Side-chain swaps in a minibinder against an RES domain-containing protein

The target was an RES domain-containing protein from Pseudomonadota.

Target sequence: MPRVMTTRQLARENRRYASTGGVSECNSGQGFRPAFRDSATGVLYLSRSQNGSLAPFHCLDGLPTELVEARDPTGRVVAVKPTIEAGFERNGRFYTRAEAAAVVSQES

Starting minibinder sequence: SIKVRFIRPRGNVRDFVAEARGHSYLVEVYIKRKGKLWTYDVYFSSPVKEFRVKADEPLSEDEMKDAVRETVSEILN

Backbone model:
């Protein structure tokens, strides 16, 4: 669509976090791993696929069932607790997306 | 192909689920307005945005889904 879709206006850094297609990717160039935090409990959850393997994306399939509020008829997660926030983990610490982006900008 | 669903607003963020290759992924669109310019930043795999759309009117939910779908498609390629 003309006025609302500009596919290549992204400011891209010189590195790729999701460098390849495919099912198993490793995007830890600066040590950030996709994670979730439950603000109600303070607990961090690394992003994992259904089989328990770490995922390079914010994958909902690996979240514990108690954090899931809705699934579609095929069983896929379509809603999680409102206190769940997507972000990143590095050295045991949770970073919001904005915090992680600031770190990436400074350490590049 | 990739199916995208809107799941909830969170202030200036819109959460989407992208279903691809048997997985459900959370994708976030951050909305910012400066004057008459609306900016939509799509975040999927990294702390930095993967995709940005600028518009002189707010995007519809379907337009945001299209941006999400394109972003996920390019990354998962």

All structures and binding outcomes here were predicted in silico from a model's assessment of the interface, and none was measured.

The first variant, L26I in the binder's third strand, was expected to be a weaker binder than the start. L26 had rested against target F36 and L60 while its backbone hydrogen-bonded to that of target H58. With isoleucine, the model could not place the binder reliably, perhaps because branching next to the backbone fitted this strand pairing poorly.

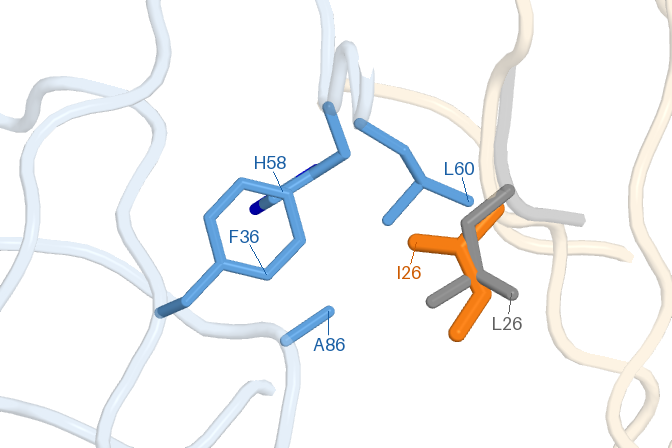
Binder swap L26I with target F36, H58, L60 and A86, showing the old side chain in gray, the new in orange and target residues in blue. Dashes in these pictures mark polar contacts in a single prediction; the description keeps to bonds found in a majority of the models.

R21L, in a binder loop, left predicted binding essentially unchanged, so the start remained the running best. Neither arginine nor leucine made a lasting contact with the target. The binder shifted and its F51 met target R15, to no net benefit.

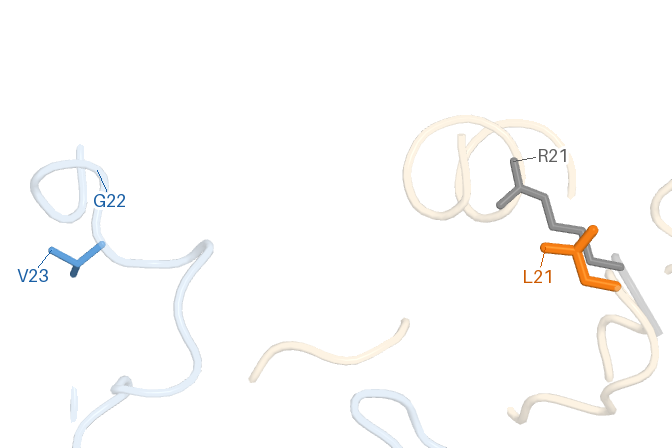
Binder swap R21L near target G22 and V23.

The loop swap E50M was computed to be highly favorable and became the running best. The glutamate had no stable partner, and methionine only brushed target R8 and Q9. As the binder shifted, its S45 gained hydrogen bonds to the backbone and side chain of target H58, and its P47 replaced S46 in a backbone hydrogen bond to target R97. Binder H23 lost its hydrogen bond to target D61, and binder E28 its salt bridge to R97. The benefit may have come from this reseating more than from methionine's own contacts.

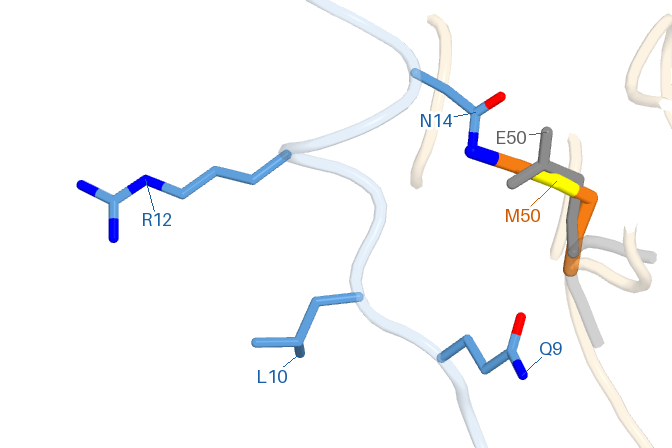
Binder swap E50M with target Q9, L10, R12 and N14.

With S45G added to that design, predicted binding stayed about the same, and the swap was not kept. This loop serine had lain against target F57 and hydrogen-bonded to H58, whereas glycine only grazed those residues and their neighbors. A shift that brought binder V17 onto target L60 may have offset the loss.

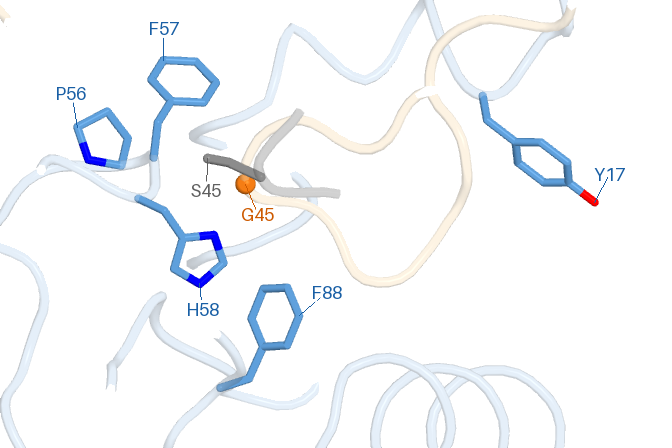
Binder swap S45G among target Y17, P56, F57, H58 and F88.

At the next loop position, S46D improved predicted binding and joined E50M in the running best. Like serine, aspartate only skimmed target F88 and R97, though it also reached N27. In the adjusted pose, binder V17 and S24 settled against target L60 and V77, respectively, and binder H23 regained its hydrogen bond to target D61. A negative charge near R97 may have helped, although no salt bridge appeared.

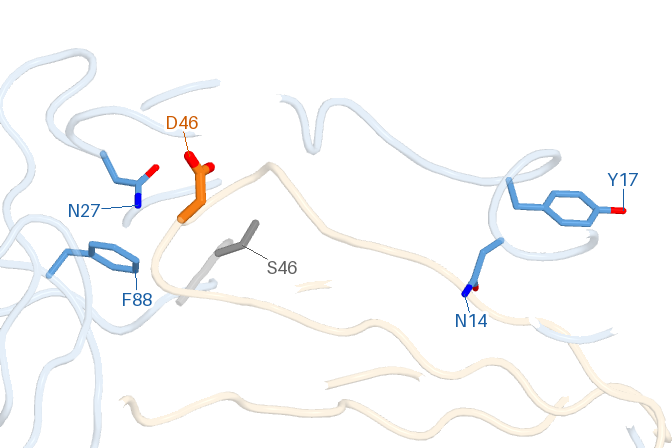
Binder swap S46D with target N14, Y17, N27 and F88.

G22Q made the design far less likely to bind, by the model. The glycine sat in a binder loop at the edge of target D61 and R76, and the glutamine variant had no dependable placement. Glycine allows backbone angles that other residues resist, which this turn may have needed.

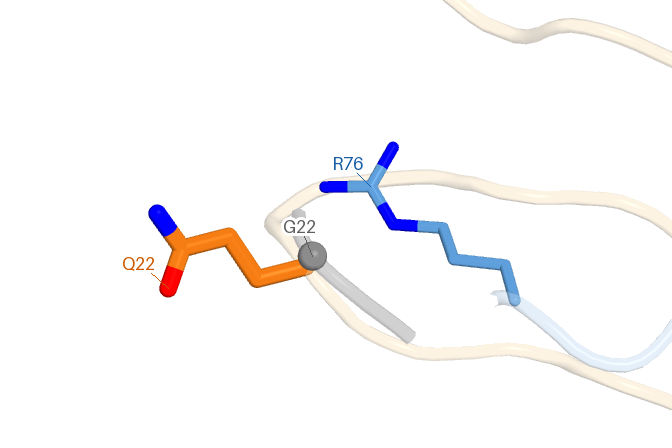
Binder swap G22Q laid onto the earlier pose, beside target R76.

Predicted binding fell sharply with L26T. In the running best, this strand leucine nestled against target L60 and A86, and with threonine the model found no convincing arrangement. Threonine is smaller and more polar, and it branches at the same carbon as isoleucine, so both swaps suggested a need for leucine's shape.

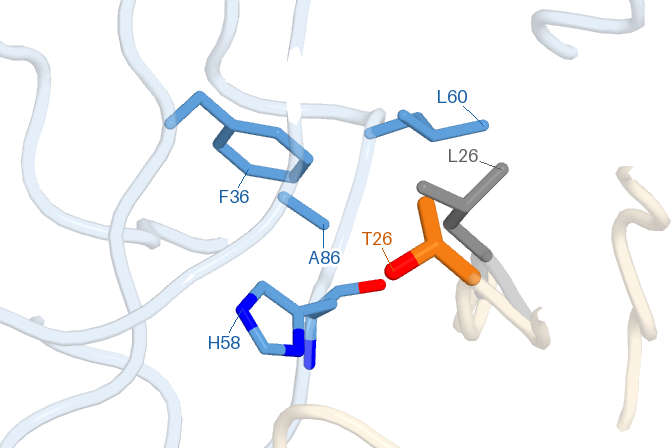
Binder swap L26T laid onto the earlier pose, with target F36, H58, L60 and A86.

The loop variant F44L was expected to be a much weaker binder. F44 had pressed against target F57, and leucine left the binding geometry uncertain. Leucine is also hydrophobic, so the size or flat face of the ring probably mattered.

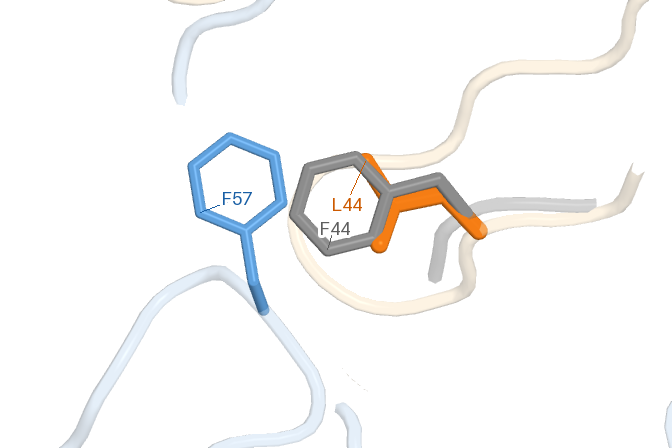
Binder swap F44L laid onto the earlier pose, next to target F57.

E57Q was computed to be roughly neutral and was not carried forward. The binder's loop glutamate had leaned on target R3, while glutamine held no consistent contact in a shifted pose. That interaction appeared dispensable.

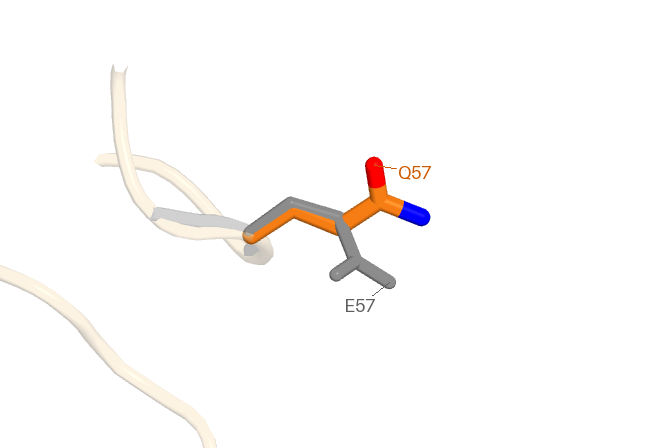
Binder swap E57Q, with the old binder laid onto the new pose and no target residue near enough to draw.

F44Y was computed to be strongly unfavorable. Tyrosine still met target F57 as phenylalanine had, but packing was lost between binder L76 and F57, and between binder S45 and target H58. The added hydroxyl may have disturbed a closely fitted cluster. Together with F44L, this suggested that neither hydrophobicity nor an aromatic ring alone was enough.

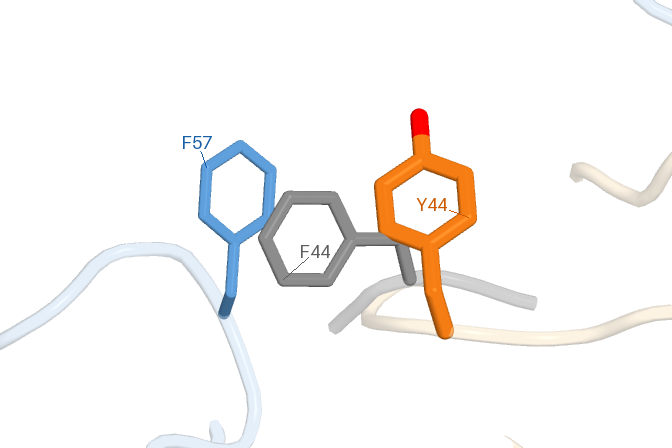
Binder swap F44Y against target F57.

G22Y greatly reduced predicted binding. Where glycine had made only glancing contacts, tyrosine lay against target E25 and P56 and hydrogen-bonded to the backbone of target S24, E25 and P56. These contacts, however, belonged to a different pose. As with glutamine, a large side chain here seemed incompatible with the earlier fit.

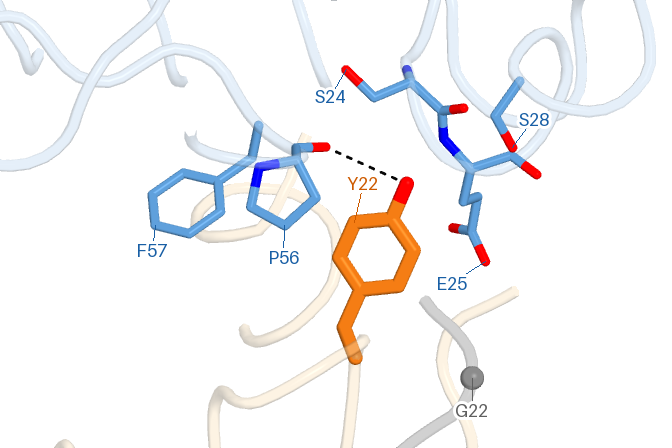
Binder swap G22Y with target S24, E25, S28, P56 and F57, the old binder laid onto the new pose.

By the model, D46N was less likely to bind than the running best. Asparagine traded aspartate's light contacts for packing on target V23. The binder shifted, its V48 left target A101 and V104, its S24 replaced H23 in a hydrogen bond to target D61, and its E19 met target R76. Since asparagine is nearly aspartate's size, and serine is also uncharged, the comparison pointed to a role for negative charge.

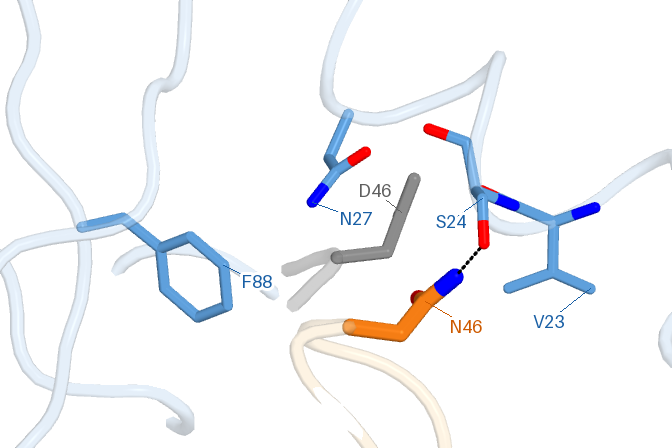
Binder swap D46N with target V23, S24, N27 and F88.

S45A was expected to give a far weaker binder. Alanine stayed against target F57 but lost serine's packing and hydrogen bonds with target H58, while binder E19 gained contact with target R76. The missing hydroxyl could not be the whole explanation, because glycine had been tolerated, albeit before S46D was added. Glycine's flexibility may have allowed an adjustment that alanine could not make.

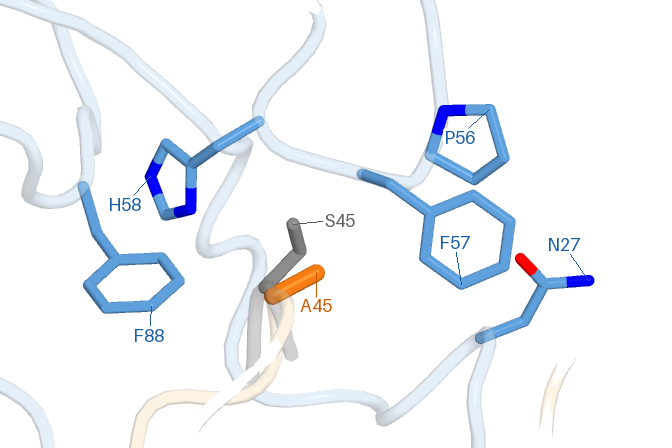
Binder swap S45A among target N27, P56, F57, H58 and F88.

In the binder's fourth strand, Y43K reduced predicted binding severely. The tyrosine had lain along target R97, and the lysine variant could not be positioned with confidence. An aromatic ring is a good partner for arginine, whereas lysine would bring a like charge close to it, a plausible cause of the loss.

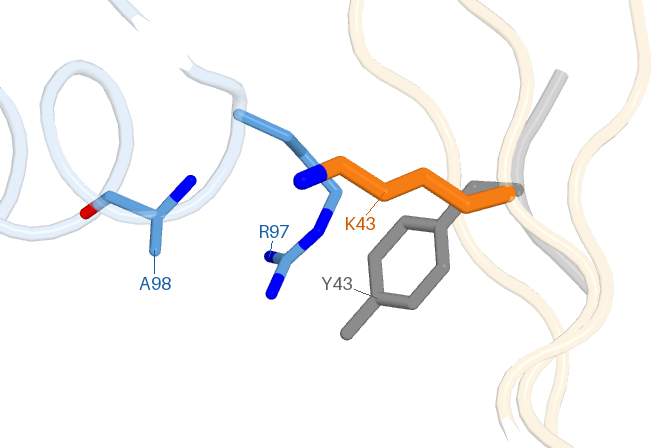
Binder swap Y43K laid onto the earlier pose, with target R97 and A98.

I7L, in the first strand, was computed to be favorable and entered the running best alongside E50M and S46D. Isoleucine had scarcely reached target V78, while leucine packed against target A79. Moving the branch farther from the backbone probably fitted the side chain better to this nonpolar stretch of target strand.

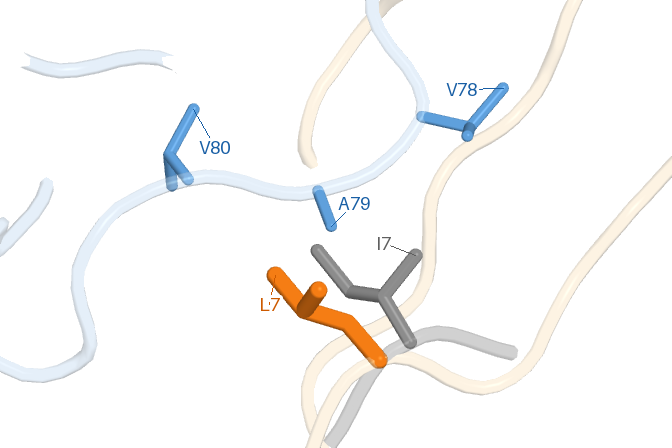
Binder swap I7L with target V78, A79 and V80.

Against that design, the loop variant P47Y was expected to be a weaker binder. Tyrosine kept proline's contacts with target A100 and A101 and added N27 and V104, but lost target F88 and the backbone hydrogen bond to R97. Binder V48 also came away from A101 and V104, perhaps displaced by the larger ring. The shifted binder paired the backbones of its K54 and D56 with target M5 and R3, and its E57 formed a salt bridge to R3, but these gains did not compensate.

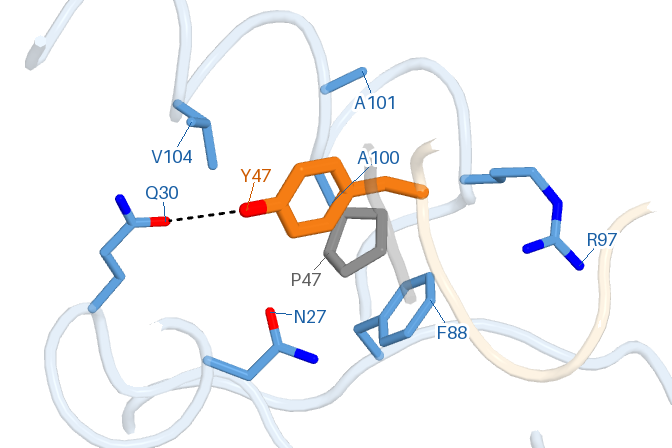
Binder swap P47Y with target N27, F88, R97, A100, A101 and V104.

The reversion M50E made binding much less likely, by the model. Methionine had no persistent contact in the running best, and glutamate only grazed target R15 and Y17. The binder moved, its F51 and E70 engaging target R12 through packing and a salt bridge, while its V48 again left target A101 and V104. The result agreed with E50M, though the position's own contacts did not explain it.

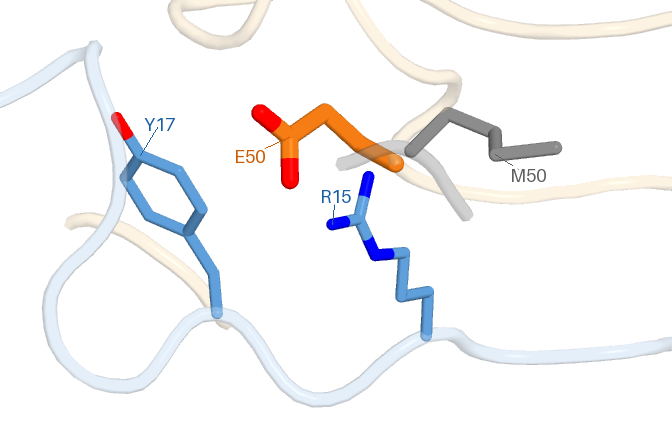
Binder swap M50E near target R15 and Y17.

The best design overall carried I7L/S46D/E50M. It was expected to be a much stronger binder than the start, and its interface was modelled with confidence.

Final sequence: SIKVRFLRPRGNVRDFVAEARGHSYLVEVYIKRKGKLWTYDVYFSDPVKMFRVKADEPLSEDEMKDAVRETVSEILN

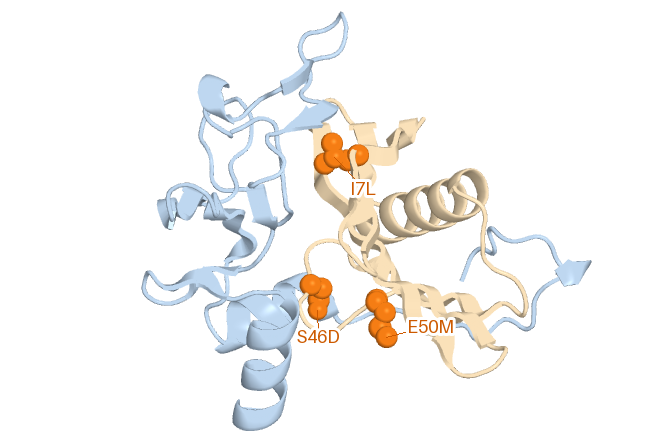
The whole final complex, with the target pale blue, the binder pale orange and the side chains of I7L/S46D/E50M as orange spheres.

The predictions favored a binder that paired its third strand with the target backbone, S24 to target L60 and L26 to target H58, and surrounded target F57 with its own Y25, F44, S45, I75 and L76. Leucine was preferred to either beta-branched residue tried at binder position 26, and phenylalanine to leucine or tyrosine at 44. Serine at 45 supplied hydrogen bonds to target H58; glycine was tolerated in an earlier background, but alanine was costly.

Along the target helix bearing R97, A100, A101 and V104, the model favored binder tyrosine at 43, proline at 47 and poses that kept binder V48 in contact. The target strand at V78 and A79 was covered by binder R5, V17 and, in preference to isoleucine, leucine at 7, while binder R8 hydrogen-bonded to the nearby target backbone. Aspartate at binder position 46 and methionine at 50 were favored despite little direct contact, whereas the swaps at 21 and 57 made little difference. The predictions argued against large side chains at binder position 22, lysine at 43, tyrosine at 47 and glutamate at 50, even where the swap created new contacts.